The target is a bacterial heterodisulfide reductase subunit A-like protein.

Target sequence: MAEQTLPRFIQCMCRGDCPGFTQLNVWSLVNYVRNELDVEYTIVHPQLCVDDGDRFWQDLAKPGLTYVVGGCDPKMQRKMYKDAMAAVGADFDQQVVALDLRNMPTEEAMQKVAAALEKLSSSTS

Starting binder sequence: NPNIERFNDSIIIRPSDLPSEEEIEEMIRILKELVEEARRKGSSLVKGLEFLLEQAEAFLREARAQ

The two are predicted to dock like this:
């Protein structure tokens, strides 16, 4: 019974603009997530909305997988990523749990990611 | 290190049974490579990569100070 695809966690540092992430140590966050929570992997990307962010999604995204994406405003994430995901048969609305992790300390971001993952595991997986 | 690898302009970091300073050192090595490439190409990612590298070096220093 191949029953689980664990969620993947992806952290974007948003536009290279560090003011929203000055309270966040991204490496502490991803080290927590990969070691304490149930994920397949974590990825840290400097800024998905410039250069080859579309290519990132086209190389990574697969139908049927769940991505928890930490970064900026979820509506902006949807606007920027949905077409690249659709190009490879993925679907942002079905597959992405978008989290705004700006303007908070690392411990708060850890709790927000943990809560999102808990909600996913308590629904039908 | 099988848990740390480059993916495009990013880094994949997998769960580890025994997290180590060696993994942090590998992340730093990859980040330095990414920064060097971004600088050569004049990529808009330079600032973001430099920030990530700075944070990783601080993370390693804290791990070593324990």
């Amino acid at each position: 019974m191949a029953e689980q695809t664990l969620p993947r966690f992806i952290q974007c540092m948003c536009r290279g603009d560090c003011p929203g992430f000055t309270q966040l140590n991204v490496w502490s966050l991803v080290n927590y997530v990969r070691n304490e929570l149930d994920v397949e992997y974590t990825i840290v990307h400097p800024q998905l909305c410039v250069d080859d962010g579309d290519r990132f999604w086209q190389d990574l995204a697969k139908p049927g997988l769940t991505y928890v994406v930490g970064g900026c405003d979820p509506k902006m994430q949807r606007k920027m990523y949905k077409d690249a995901m659709a190009a490879v048969g993925a679907d942002f609305d079905q597959q992405v749990v978008a989290l705004d992790l700006r303007n908070m300390p690392t411990e708060e971001a850890m709790q927000k990611v943990a809560a999102a993952l808990e909600k996913l595991s308590s629904s039908t997986s | 290190n099988p848990n740390i690898e480059r993916f495009n302009d990013s880094i994949i970091i997998r769960p580890s049974d025994l997290p180590s300073e060696e993994e942090i050192e590998e992340m730093i090595r990859i980040l330095k490579e990414l920064v060097e490439e971004a600088r050569r190409k004049g990529s808009s990612l330079v600032k973001g990569l430099e920030f990530l590298l700075e944070q990783a070096e601080a993370f390693l220093r804290e791990a070593r100070a324990q």

Nothing here is measured in a lab: every structure and every outcome is a computed prediction.

We begin with P15→A + F59→L. The binder's P15 grazes the target around R34, while F59, in its second helix, rests on target W27, S28 and N31. The predicted bond is far weaker than in the starting design, which remains the current lead. Leucine only brushes W27 and N31, suggesting that this patch needs a broader side chain.

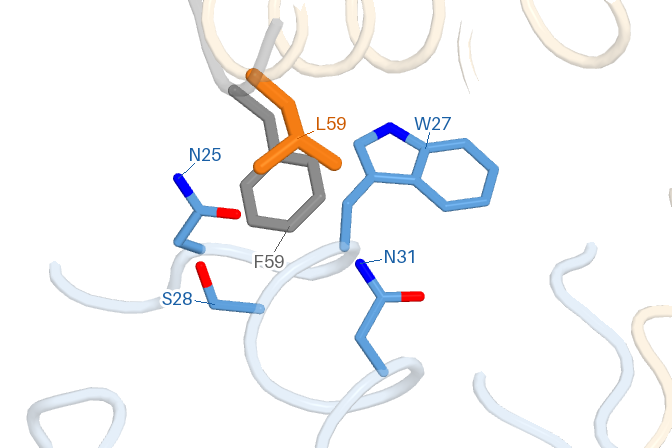
F59→L beside target W27, S28 and N31, with the old side chain gray, the new one orange and target residues blue. The close-ups each come from a single predicted structure, whose polar contacts are dashed; some don't hold up in repeat predictions, and the text doesn't count them.

Next comes R14→N + L52→F. The backbone of binder loop residue R14 hydrogen-bonds to target R34; helical L52 lies against target M13, W27, V44 and P46. Predicted binding worsens sharply. N14 keeps its bond, but F52 loses leucine's backbone hydrogen bond to target W27, perhaps because a rigid ring fits poorly here.

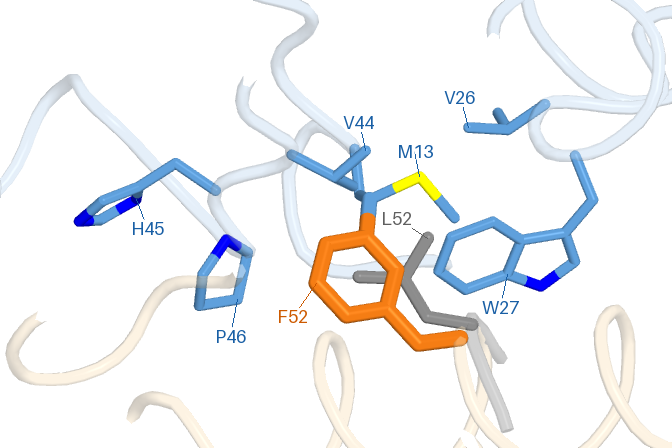
L52→F among target M13, W27, V44 and P46.

In S10→K + L31→M, strand residue S10 starts against target H45, and first-helix L31 against target W27. This variant is predicted to bind worse. M31 keeps its contact and K10 gains a salt bridge to target D52, but binder I11 loses its backbone bond to target V44. Strand pairing may matter more than the added charge pair.

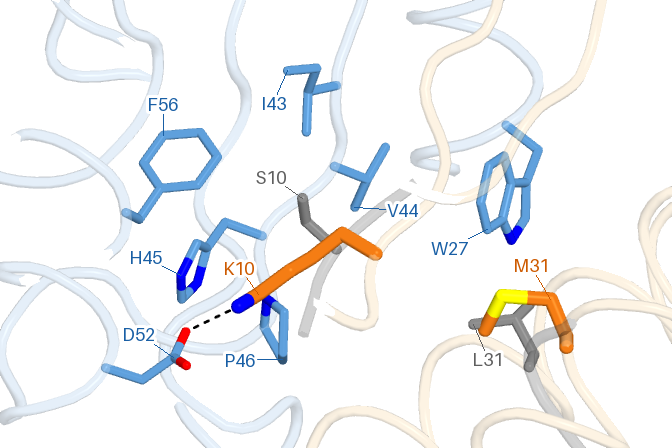
S10→K + L31→M with target W27, V44, H45 and D52.

Consider I13→Y + A56→L. Both binder residues touch target W27, and I13 also meets target R34 and pairs its backbone with T42. Following these substitutions, the binder is expected to bind much less tightly. Y13 hydrogen-bonds to target N31 and R34 but leaves W27, which L56 still touches. Either enlargement could disturb the packing around that tryptophan.

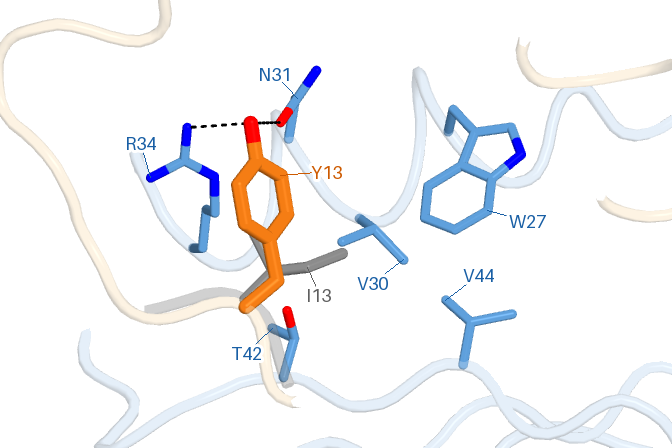
I13→Y near target W27, N31, R34 and T42.

P15→R + L52→F alters the lightly touching proline and the leucine against target M13, W27, V44 and P46. Predicted binding afterward is greatly reduced. R15 forms a salt bridge with target D38, but F52 loses both target P46 and the backbone bond to W27. This repeat casts suspicion on phenylalanine without isolating it.

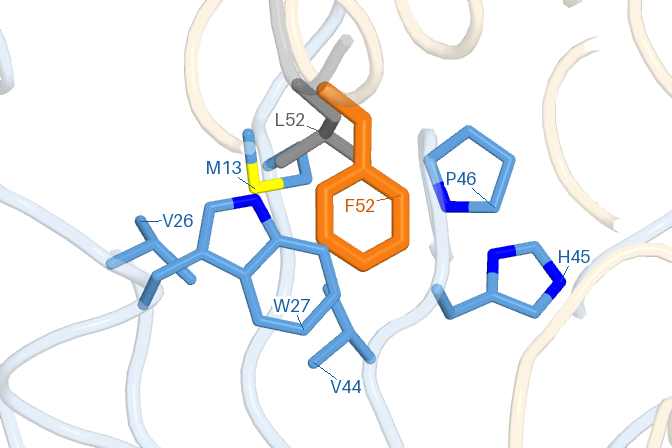
L52→F with target M13, W27, V44 and P46.

Now take F7→H + S44→N + L52→I + F59→W. Strand residue F7 covers target F56, D59 and L60, and loop residue S44 hydrogen-bonds to target D51; L52 and F59 both touch target W27. The predicted effect is strongly detrimental. I52 retains leucine's contacts, but H7 loses target F56, N44 loses D51 and W59 loses S28. These losses may add up.

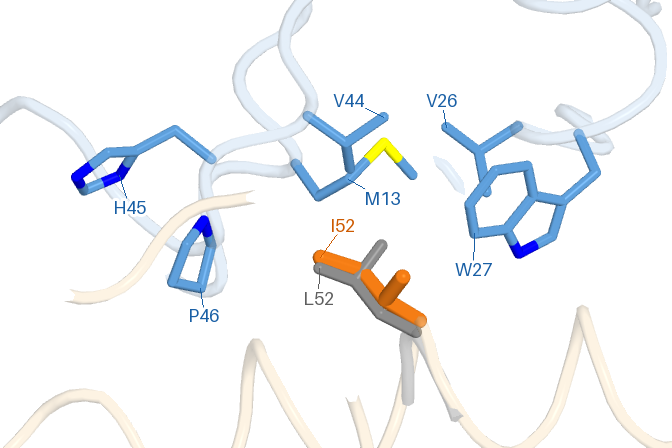
L52→I among target M13, W27, V44 and P46.

D9→N + L52→M changes a loop aspartate that skims target H45 and P46, plus the leucine against target M13, W27, V44 and P46. The modelled bond is stronger, and this variant becomes the current lead. N9 hydrogen-bonds to target D52, which aspartate would tend to repel, while flexible M52 keeps all of leucine's contacts. Either could contribute.

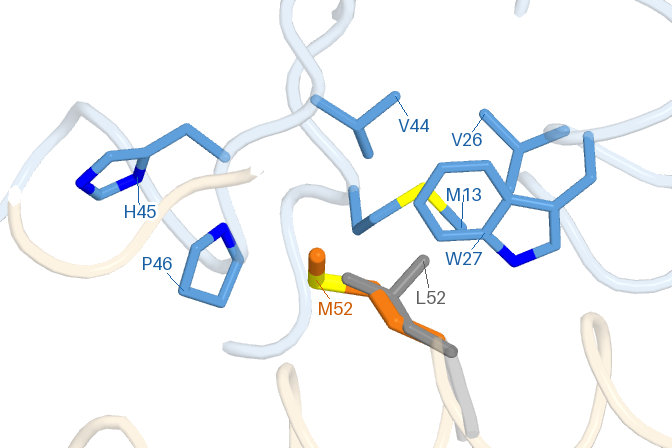
L52→M among target M13, W27, V44 and P46.

In D17→N + L45→E, the binder's D17 has no lasting partner, while helical L45 leans on target P46 and D52. Predicted binding worsens. N17 remains unengaged, and E45 puts a negative charge beside target D52, so repulsion is a plausible cause.

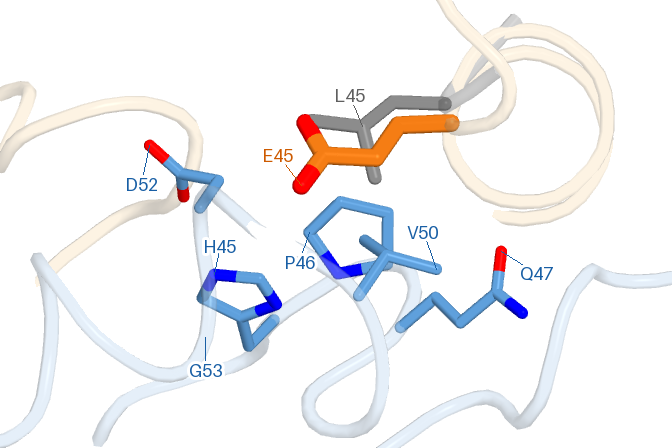
L45→E near target P46, V50 and D52.

Next is N8→Y + I11→M + I13→Y + G48→Y. Binder N8 hydrogen-bonds to target D59, both isoleucines touch target W27 and pair with the target's strand, and G48 grazes target R15 and P46. This variant is predicted to bind far worse. No reliable arrangement emerges, so contacts cannot explain why, though three added tyrosines could cause crowding.

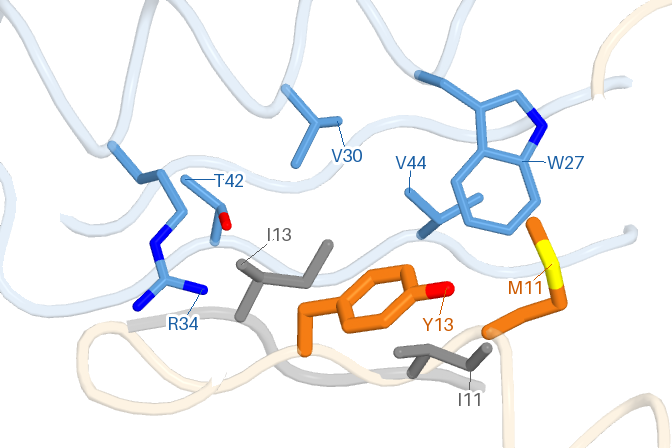
I13→Y + I11→M with target W27, T42 and V44.

I11→V + I12→V shortens two binder strand residues, the first touching target W27 and V44, the second target Y41 and I43. The binder is now expected to bind more tightly, making this the current lead. The valines keep those contacts, leaving the gain unexplained, although their branched shape generally suits strands.

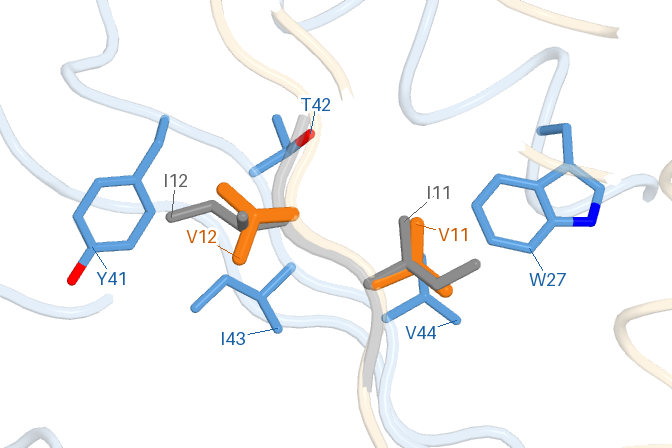
I11→V + I12→V beside target W27, Y41, I43 and V44.

In S10→Y + I13→R + L45→M + K47→D, the original residues respectively touch target H45, W27 and R34, P46 and D52, and, faintly, R15 and G16. Predicted binding is greatly reduced. The complex cannot be modelled with confidence, though arginine at binder position 13 could suffer from its nonpolar surroundings and nearby target R34.

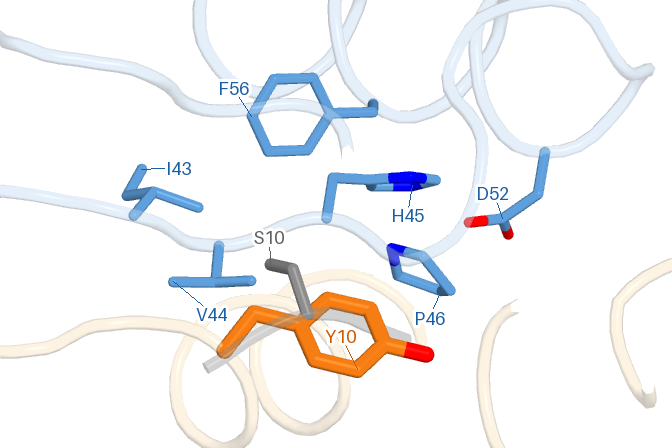
S10→Y near target H45, P46 and D52.

I13→R + P15→V replaces the isoleucine spanning target W27 and R34 and the proline grazing target R34 and E40. The computed effect is strongly detrimental. The binder shifts: R13 has no stable partner, V15 meets target W27, and binder F7 leaves its patch. This suggests that I13 helps anchor the strand.

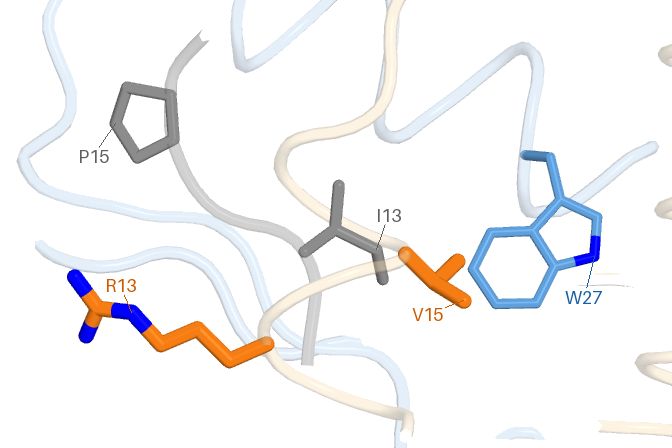
I13→R + P15→V near target W27, with the old binder laid onto the new pose.

P15→T + L45→E changes that same proline and the leucine on target P46 and D52. The predicted bond is far weaker than in the current lead. T15 engages target R34, but E45 sits near target D52, and binder N9 loses its hydrogen bond there. Charge repulsion again seems likely.

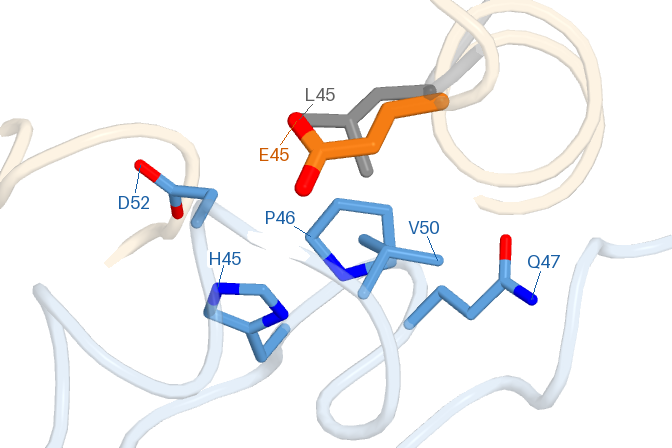
L45→E beside target P46 and D52.

Now consider N8→H + S16→G + L18→P + P19→M, all in binder loops. N8 hydrogen-bonds to target D59, S16 and P19 skim target R34 and N35, and L18 has no regular partner. Predicted binding improves, giving a new current lead. H8 keeps its bond and adds target R55. G16 hydrogen-bonds to target R34 and N35, P18 rests on N35, and M19 engages N31. Glycine's flexibility and the relocated proline may let the loop hug the target's helix, though no substitution is isolated.

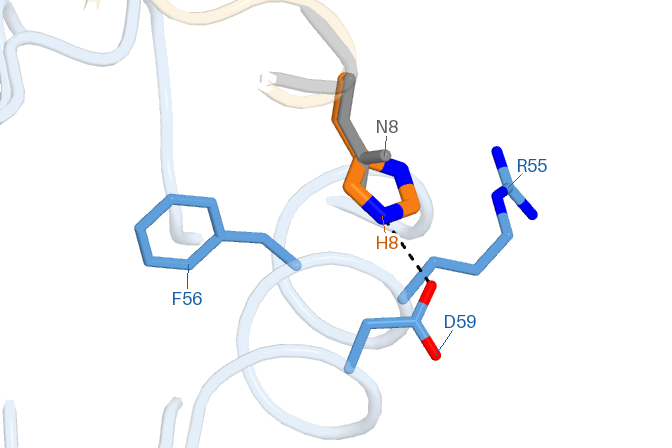
N8→H beside target R55, F56 and D59.

R14→S + D17→M alters two binder loop residues whose backbones hydrogen-bond to target R34. This variant is predicted to bind about equally, and the lead stays. Both bonds survive, suggesting that these side chains matter little.

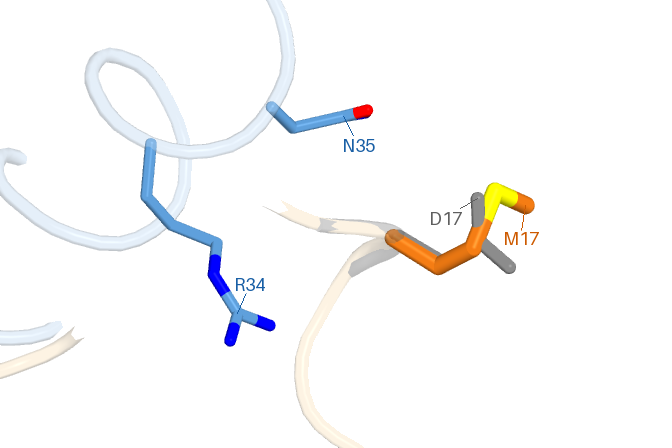
D17→M near target R34 and N35.

In P15→A + G48→P, the binder's P15 now rests on target E40, and G48 shares a backbone bond with target R15. The variant is expected to bind about as tightly as the current lead and is not kept. A15 gains a backbone bond to target E40, while P48 trades glycine's bond for packing on target R15, G16 and P46. These exchanges may balance. Alanine's apparent tolerance also points toward F59→L as the first variant's problem, although the loop has since changed.

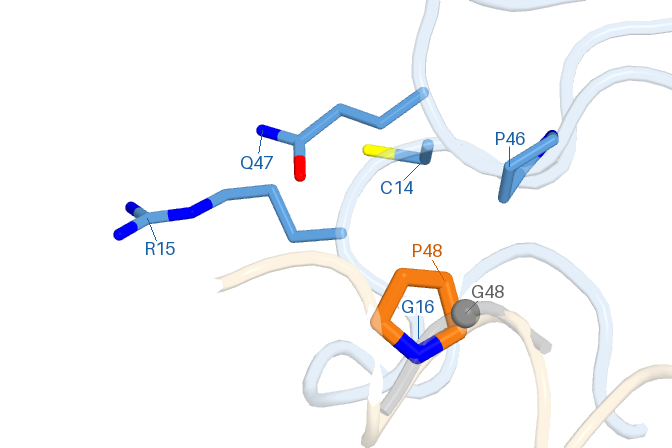
G48→P beside target R15, G16 and P46.

The best design carries N8→H + D9→N + I11→V + I12→V + S16→G + L18→P + P19→M + L52→M. Its interface is confidently modelled, and its predicted binding is far better than the start's.

Final binder sequence: NPNIERFHNSVVIRPGDPMSEEEIEEMIRILKELVEEARRKGSSLVKGLEFMLEQAEAFLREARAQ

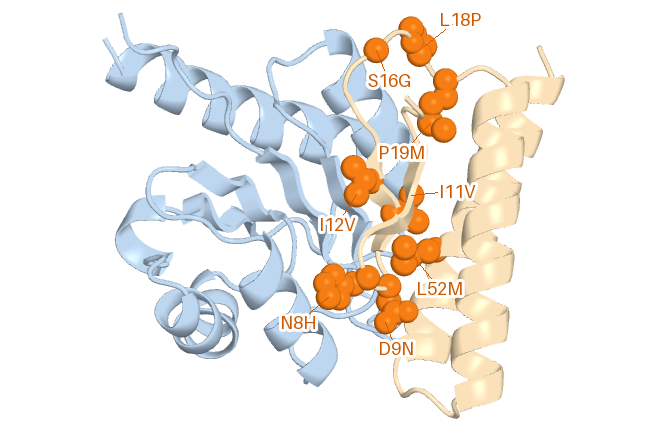
The final complex, with the target pale blue, the binder pale orange and side chains that differ from the start as orange spheres.

The predictions favor a binder that surrounds target W27 with nonpolar side chains, here V11, I13, M27, L31, M52, A56 and F59, while pairing a strand with target T42 and V44. That strand does best with valine at 11 and 12 and isoleucine at 13. Binder position 52 suits methionine or leucine, and phenylalanine serves at 7 and 59. Against target D59 and D52, the predictions favor hydrogen-bonding H8 and N9, with nonpolar L45 alongside. Binder residues 14 to 19 should offer their backbone to target N31, R34 and N35, as the loop with G16, P18 and M19 does.

Although tested only in combinations, the choices to avoid in the binder are tyrosine or arginine at 13, phenylalanine at 52, glutamate at 45 and larger side chains at 10. In these models, a new salt bridge does not make up for disturbed packing or strand pairing.